The target is a two-component response regulator from Peptoniphilus, possibly just one domain of it.

Target sequence: MDFEIKIDEAYKLPKTFVYTDKITEEVLSIKSFVLENSESLLIGFLDEKIKILNPAKIYRIYTENSKVFAESIDEKYLVKKRIYQLEDILKSKKFVRISNSELINLNLVDSFDLSYSGTISVKMKNNSKTFVSRRYVKKIKETLGI

Starting minibinder: QKSSEEFILLAMKAAKKFKKKKNKKAAKKAFSKLYKEAKKQGNPLAAFFILLIFSDALEELKKQ

The predicted pose of the binder on its target:
Amino acid sequence: MDFEIKIDEAYKLPKTFVYTDKITEEVLSIKSFVLENSESLLIGFLDEKIKILNPAKIYRIYTENSKVFAESIDEKYLVKKRIYQLEDILKSKKFVRISNSELINLNLVDSFDLSYSGTISVKMKNNSKTFVSRRYVKKIKETLGI
Amino acid sequence: QKSSEEFILLAMKAAKKFKKKKNKKAAKKAFSKLYKEAKKQGNPLAAFFILLIFSDALEELKKQ
């Protein structure tokens, strides 16, 4: 297999072309590698289907049984990135990390509840409920210098 | 309209008053006003940080 890299200022993000006479296992492997390593795309897996997820429609991203899931209104998609990677990718989309194992979309929060103990409970617009872990309250305090 | 940085600065000032117990009612009132204003402006990130700043202040007060 041969390859070529062309530099063109019109392409602000890399674009991959595969020139082939038929779709082989090798070609499918290249496609999978490119999609899995895309920094700009949120890829979800459900029932052996691959879908490009719209971050604006994702409520929560969380770890369950050592796998990462993205929760939409109707479905739960497997995501093959770690929470720390998704935190970085989705920061500009108003996702914030609330524990070692969870991100929430602040645009899709219904309400926050602050207890006298300083615990923050979160209700999402799809009626999902979660809370900000004590460690992440402390981490944000240190970042803000409070 | 306030920027996220302005909201955070004002929340930190209110939390400082709350921690020192100087005008505790005014600090809680300022927190509530800032939180509601951030939500009304459609700035959920600022609203979230306002809650975190006051959550920290409440926890520190309980340790005294």
């Amino acid at each position: 297999m041969d390859f070529e890299i062309k530099i063109d200022e019109a392409y602000k993000l890399p674009k991959t072309f595969v020139y082939t006479d038929k779709i082989t296992e090798e070609v499918l492997s290249i496609k999978s590698f490119v999609l899995e390593n895309s920094e700009s795309l949120l890829i979800g897996f459900l029932d052996e289907k691959i879908k490009i997820l719209n971050p604006a429609k994702i409520y929560r991203i969380y770890t369950e049984n050592s796998k990462v899931f993205a929760e939409s209104i109707d479905e739960k998609y497997l995501v093959k990135k770690r929470i720390y990677q998704l935190e970085d990718i989705l920061k500009s989309k108003k996702f914030v990390r609330i524990s070692n194992s969870e991100l929430i979309n602040l645009n899709l929060v219904d309400s926050f509840d602050l207890s006298y103990s300083g615990t923050i409970s979160v209700k999402m617009k799809n009626n999902s409920k979660t809370f900000v872990s004590r460690r992440y309250v402390k981490k944000i305090k240190e970042t803000l210098g409070i | 309209q306030k920027s996220s940085e302005e909201f955070i600065l004002l929340a930190m000032k209110a939390a400082k008053k709350f921690k020192k117990k100087k005008n505790k009612k005014a600090a809680k009132k300022a927190f509530s006003k800032l939180y509601k204003e951030a939500k009304k402006q459609g700035n959920p990130l600022a609203a979230f940080f306002i809650l975190l700043i006051f959550s920290d202040a409440l926890e520190e007060l309980k340790k005294q």

The structures and binding effects here are all computed estimates, which only experiments could confirm.

## Positions 52 and 60

What do Leu52Met and Glu60Arg do together on the binder's third helix? Predicted binding stays about the same, so neither is kept. The starting design has no reliably modelled placement. Here Met52 rests on the target's Val132, Val137 and Ile140, but Arg60 sits near its positively charged Lys141, and repulsion may offset any hydrophobic gain.

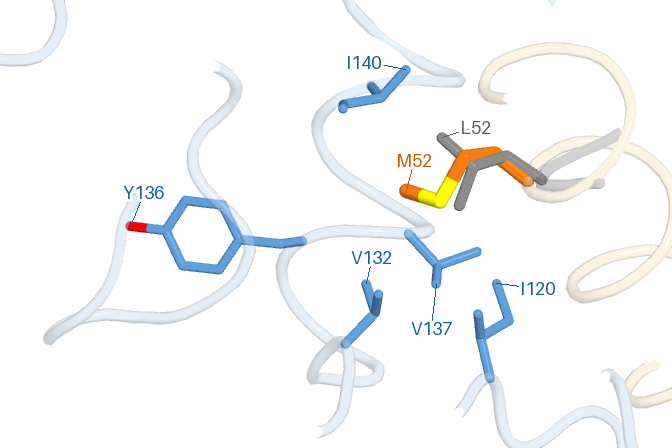
Leu52Met near the target's Val132, Val137 and Ile140, with the old side chain gray, the new one orange and target residues blue. Here and below, any dashes link polar atoms that lie close in one sampled model; the text follows the consensus of the predictions, so the two can differ.

## Position 56

Does Asp56Glu, a longer acid on the same helix, matter? Expected binding hardly moves, and the starting design stays. Neither version docks convincingly, so there are no contacts to interpret.

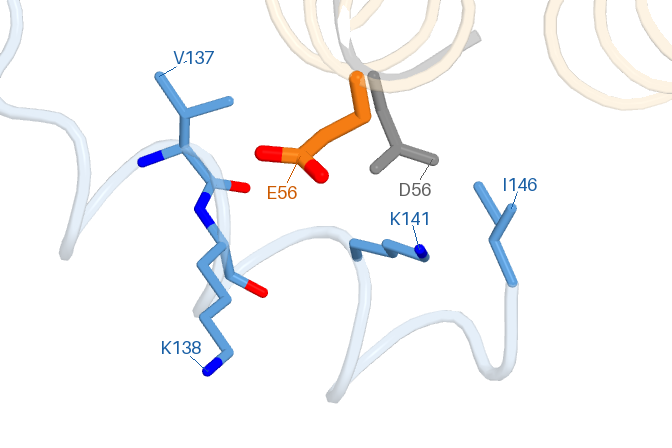
Asp56Glu with the target's Val137, Lys138 and Lys141.

## Position 51

What about Leu51Phe, also on the third helix? This design is expected to be a stronger binder and becomes the best design so far. Where the placement was uncertain, Phe51 now lies against the target's Phe112, Asp113, Leu114 and Ile120. A broad aromatic ring probably covers this largely hydrophobic strand surface better than leucine can.

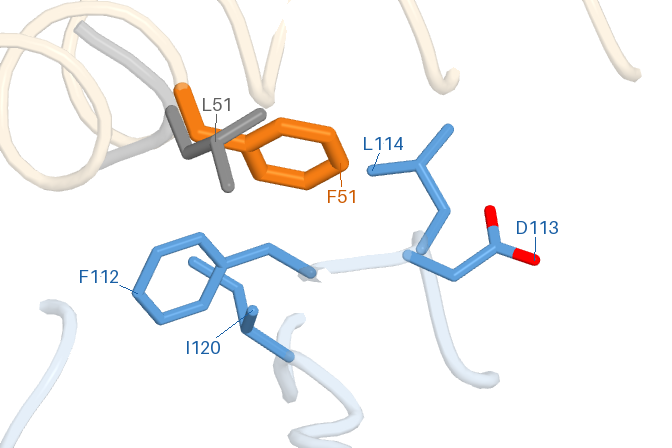
Leu51Phe with the target's Phe112, Asp113, Leu114 and Ile120.

## Position 59

How does Glu59Met fare two turns along? The prediction is a stronger binder, and the swap carries forward. Glutamate only grazed the target's Leu114, Ser117 and Gly118, whereas methionine settles against Leu114 and Tyr116, plausibly better company for an uncharged chain. The binder's Lys62 also gains a hydrogen bond to the target's Leu114 backbone.

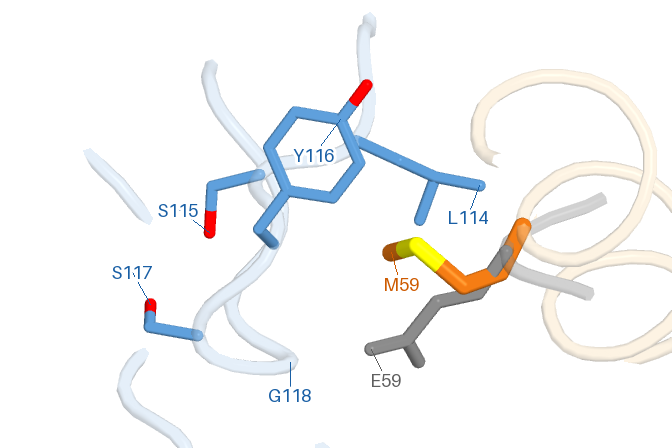
Glu59Met beside the target's Leu114 through Gly118.

## Position 56 again

What does Asp56Glu do in this background? Now a weaker binder is expected, so aspartate stays. Asp56 forms a salt bridge with the target's Lys141, while Glu56 merely leans on it. The binder's Met59 also shifts from the target's Tyr116 to Gly118, and Lys62 loses its backbone hydrogen bond. The shorter acid seems to fit this docked arrangement better.

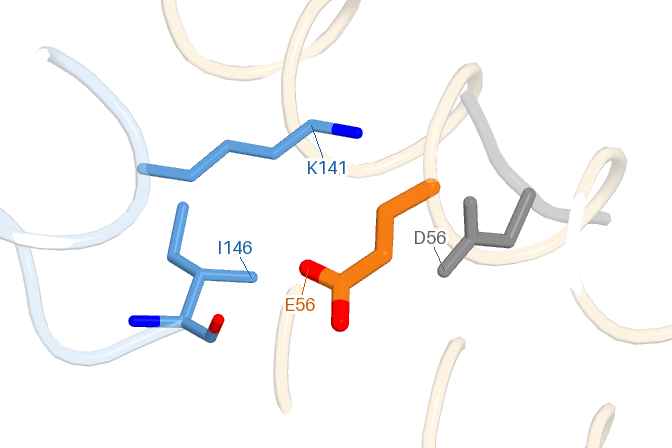
Asp56Glu with the target's Lys141 and Ile146.

## Position 55

What happens with Ser55Tyr, midway along the third helix? Predicted binding weakens, and the swap is dropped. Serine's hydrogen bond to the target's Lys141 gives way to tyrosine contacts with Leu114, Gly118, Ile120 and Val137, including a bond to Gly118's backbone. But the binder's Met59 loses its packing and Lys62 its backbone bond, suggesting that the ring displaces its neighbours.

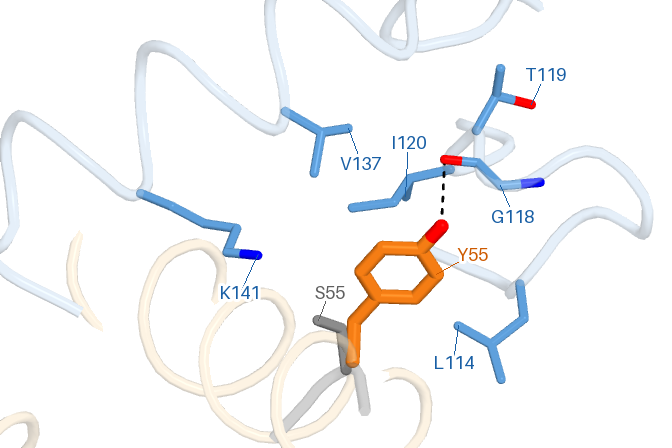
Ser55Tyr among the target's Leu114, Gly118, Ile120, Val137 and Lys141.

## Positions 31 and 44

How does Phe31Met, on the second helix, combine with Pro44Asn, at the start of the third? The pair is expected to bind more weakly and is set aside. Position 31 goes from no steady contact to brushing the target's Leu114. Asn44 trades proline's packing on the target's Leu106 and Asn107 for a hydrogen bond to Leu106's backbone. The binder gains some contacts elsewhere, though Met59 leaves the target's Tyr116. Neither swap can be blamed alone.

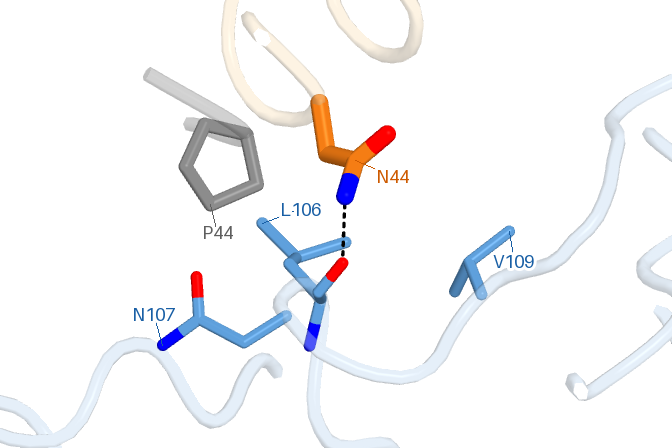
Pro44Asn beside the target's Leu106, Asn107 and Val109.

## Position 62

What does Lys62Leu do near the binder's C-terminus? It gives a weaker predicted binder, so lysine remains. Lys62 makes a salt bridge with the target's Asp113, bonds to Leu114's backbone and rests on Tyr116. Leucine packs against Leu114 and Tyr116 but cannot make either polar interaction, the likely cost.

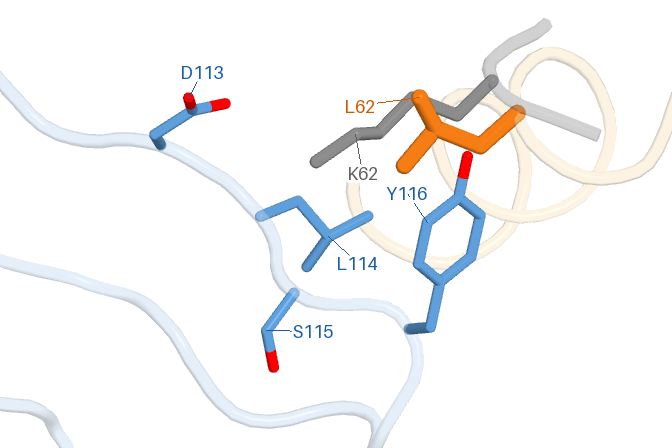
Lys62Leu with the target's Asp113, Leu114 and Tyr116.

## Positions 55 and 56

What if Ser55Tyr and Asp56Glu come together? A weaker binder is expected, and both are discarded. Glu56 does keep the salt bridge to the target's Lys141, but Tyr55 gives up serine's bond to that lysine for packing on Gly118, Thr119, Ile120 and Val137. The binder's Met59 and Phe48 both lose contacts, so preserving the charge pair appears insufficient.

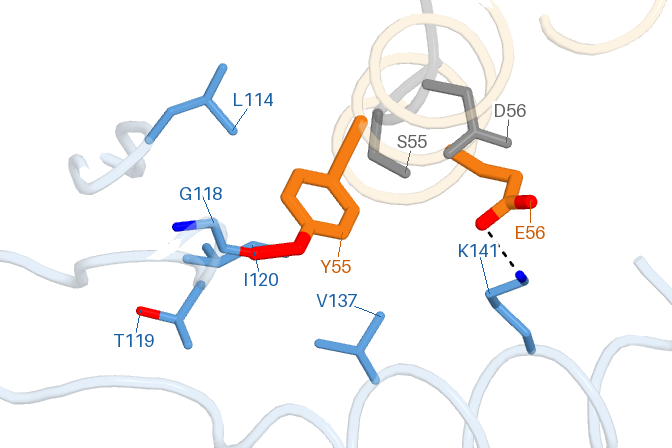
Ser55Tyr and Asp56Glu with the target's Gly118, Ile120, Val137 and Lys141.

## Position 28

Does Lys28Phe on the second helix make a difference? Computed binding is about level, and the best design so far stands. Neither side chain steadily touches the target. The binder does shift, with Ser55 finding new partners and Met59 losing old ones, but to no clear net effect.

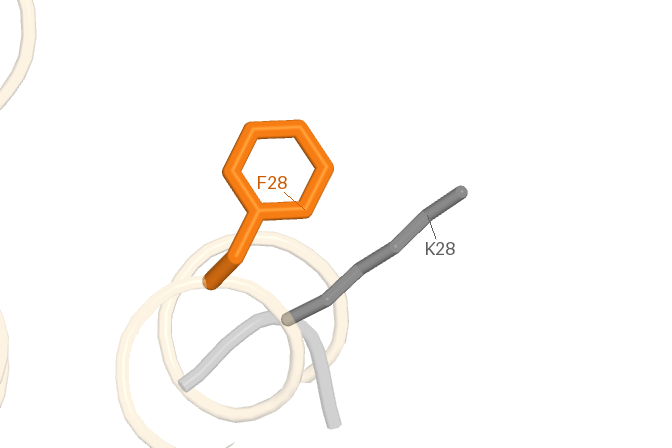
Lys28Phe, with no target residue close enough to draw.

## Positions 4 and 49

What comes of Ser4Ile on the first helix with Phe49Gly on the third? This design is expected to be a much stronger binder, and both swaps carry forward. Ile4 reaches the target's Leu144, where serine had no steady contact. Phe49 had packed on the target's Ile140 and Leu144, while glycine only skims Leu144 and Ile146.

The binder's Ile8 now meets the target's Ile146, and its Leu45 meets Leu144, although some contacts go, including Ser55's hydrogen bond. Removing the ring may let the target's hydrophobic tail nestle against the first helix, but the swaps' separate contributions are unknown.

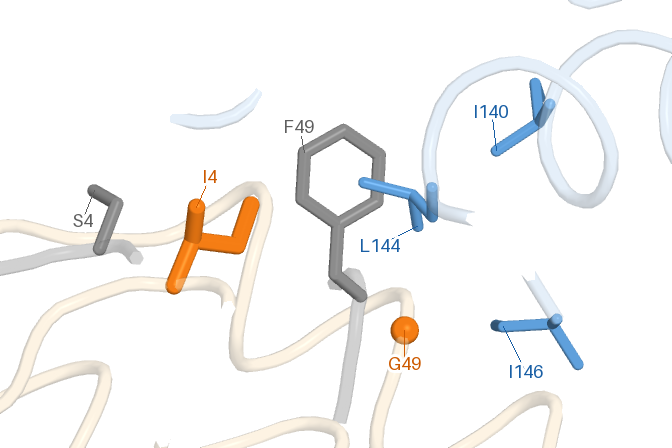
Phe49Gly and Ser4Ile with the target's Ile140, Leu144 and Ile146.

## Position 25

How does the second helix take Lys25Pro? Expected binding is essentially unchanged, and the swap is not adopted. Neither residue holds a contact with the target. Proline often disrupts helices, but may be tolerated this near a helix's beginning.

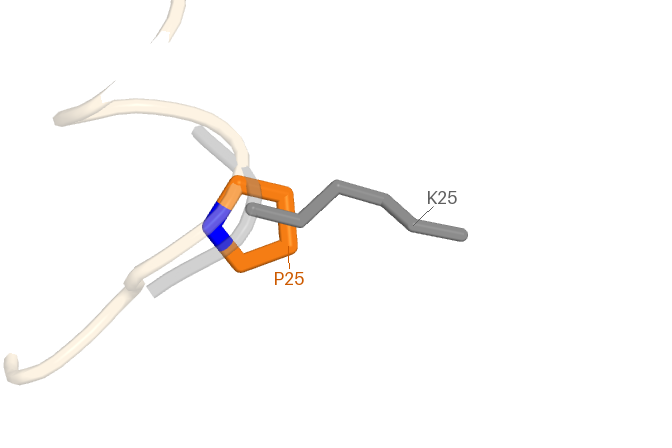
Lys25Pro, with no target residue in drawing range.

## Positions 44 and 54

What about Pro44Asn with Phe54Ala, both on the third helix? The prediction is a weaker binder, so neither stays. Asn44 still touches the target's Leu106 and hydrogen-bonds to Asn107, where proline packed. Position 54 has no steady target contact either way, yet the binder's Met12, Leu58 and Lys62 all lose interactions. Proline's rigidity or phenylalanine's bulk might support the helix's position.

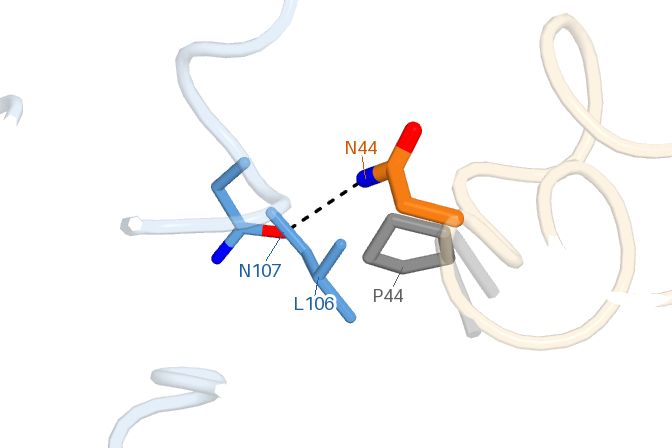
Pro44Asn with the target's Leu106 and Asn107.

## Position 28 again

What does Lys28Phe do to the current design? Predicted binding again holds steady, and lysine is retained. Both side chains remain without a lasting target contact, which fits the lack of effect.

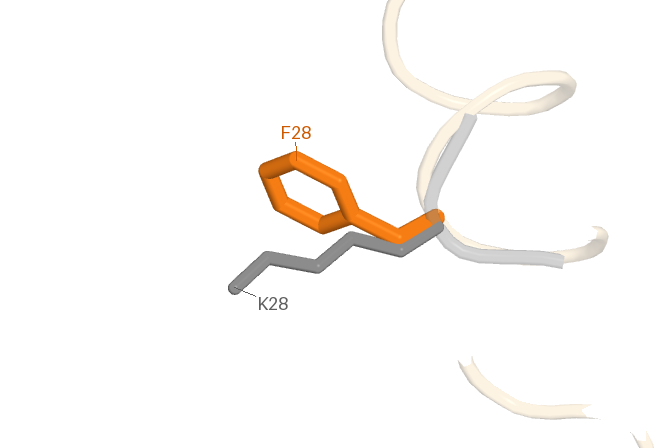
Lys28Phe, with no target residue near enough to show.

## Position 55 again

How does Ser55Tyr fare alongside Ile4 and Gly49? It is expected to make a weaker binder and is left out. Serine now touches the target's Leu114. Tyrosine does too, adding Ile120 and a bond to Gly118's backbone, but the binder's Phe51, Leu58 and Met59 all lose Leu114. The ring apparently crowds a shared site.

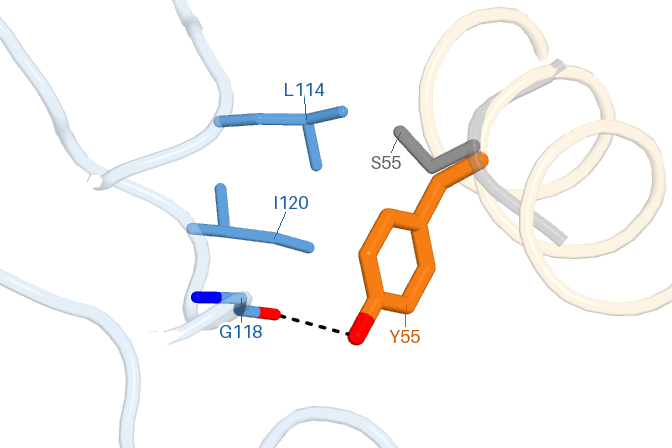
Ser55Tyr with the target's Leu114, Gly118 and Ile120.

## Position 51 again

What follows from Phe51Ile? A much weaker binder is predicted, so phenylalanine stays. Isoleucine keeps the target's Phe112 but misses Asp113, Leu114 and Ile120. The binder's Phe54 picks up Leu114, while its Leu58, Met59 and distant Ile4 lose contacts. Like the original leucine, isoleucine seems to lack the breadth to anchor this patch.

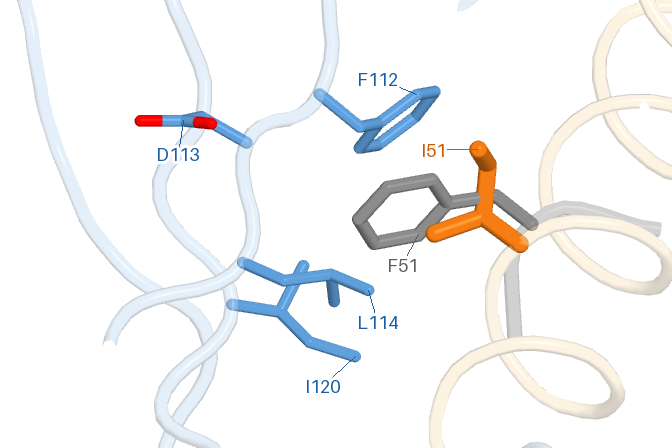
Phe51Ile with the target's Phe112, Asp113, Leu114 and Ile120.

## Positions 28 and 45

What if Lys28Phe joins Leu45Ala, early in the third helix? Expected binding is weaker, and the pair is dropped. Leu45 packs between the target's Leu106 and Leu144, which alanine scarcely reaches. Position 28 still makes no steady contact, and Lys28Phe alone was neutral, so the shortened leucine is the probable cause.

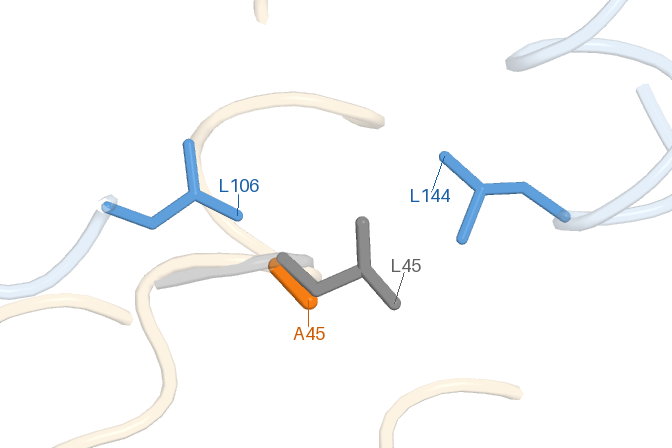
Leu45Ala with the target's Leu106 and Leu144.

## Positions 8 and 55

How does Ile8Ala on the first helix pair with Ser55Tyr? The design is expected to be a much weaker binder, and neither swap is kept. Ala8 all but loses isoleucine's hold on the target's Ile146, while Tyr55 extends beyond Leu114 to Ile120 and Val137. The binder's Ile4 loses the target's Leu144, and Phe51 and Met59 lose Leu114. Ser55Tyr alone cost less, suggesting that Ile8 matters too.

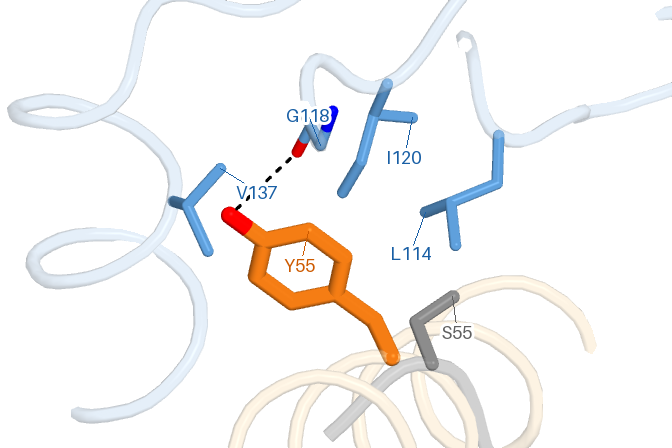
Ser55Tyr with the target's Leu114, Gly118, Ile120 and Val137.

## What this target wants

The best design overall carries Ser4Ile, Phe49Gly, Leu51Phe and Glu59Met. It has a confidently modelled interface and is expected to be a much stronger binder than the start.

Final sequence: QKSIEEFILLAMKAAKKFKKKKNKKAAKKAFSKLYKEAKKQGNPLAAFGIFLIFSDALMELKKQ

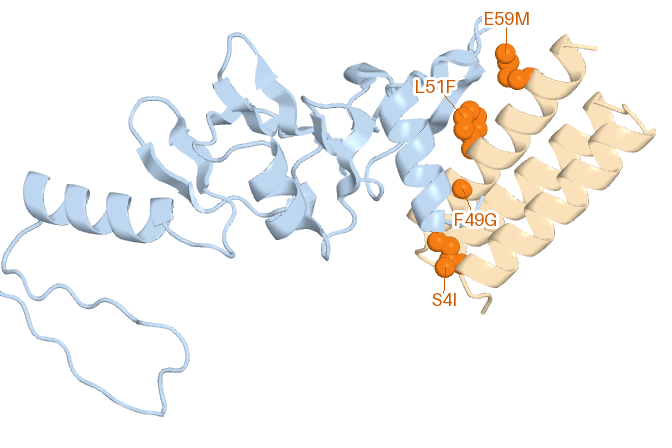
The final complex, with the target pale blue, the binder pale orange and side chains that differ from the start as orange spheres.

The predictions favor covering two hydrophobic areas. On the target's Phe112, Leu114 and Ile120 surface, they favor an aromatic at binder position 51, supported by Phe48, Leu58 and an uncharged Met59. Around the target's Leu144 and Ile146, they favor sizeable aliphatic side chains at binder positions 4, 8 and 45, with glycine at 49, a choice tested only alongside Ile4.

At the edges, they favor the binder's Asp56 opposite the target's Lys141, and its Lys62 for hydrogen bonding to the target's backbone. Binder positions 25 and 28 seem to matter little.

The models argue against tyrosine in place of the binder's small Ser55, against shrinking Phe51, Leu45 or Ile8, and, less clearly, against replacing Pro44. A side chain that gains contacts can still weaken predicted binding when its neighbours lose theirs.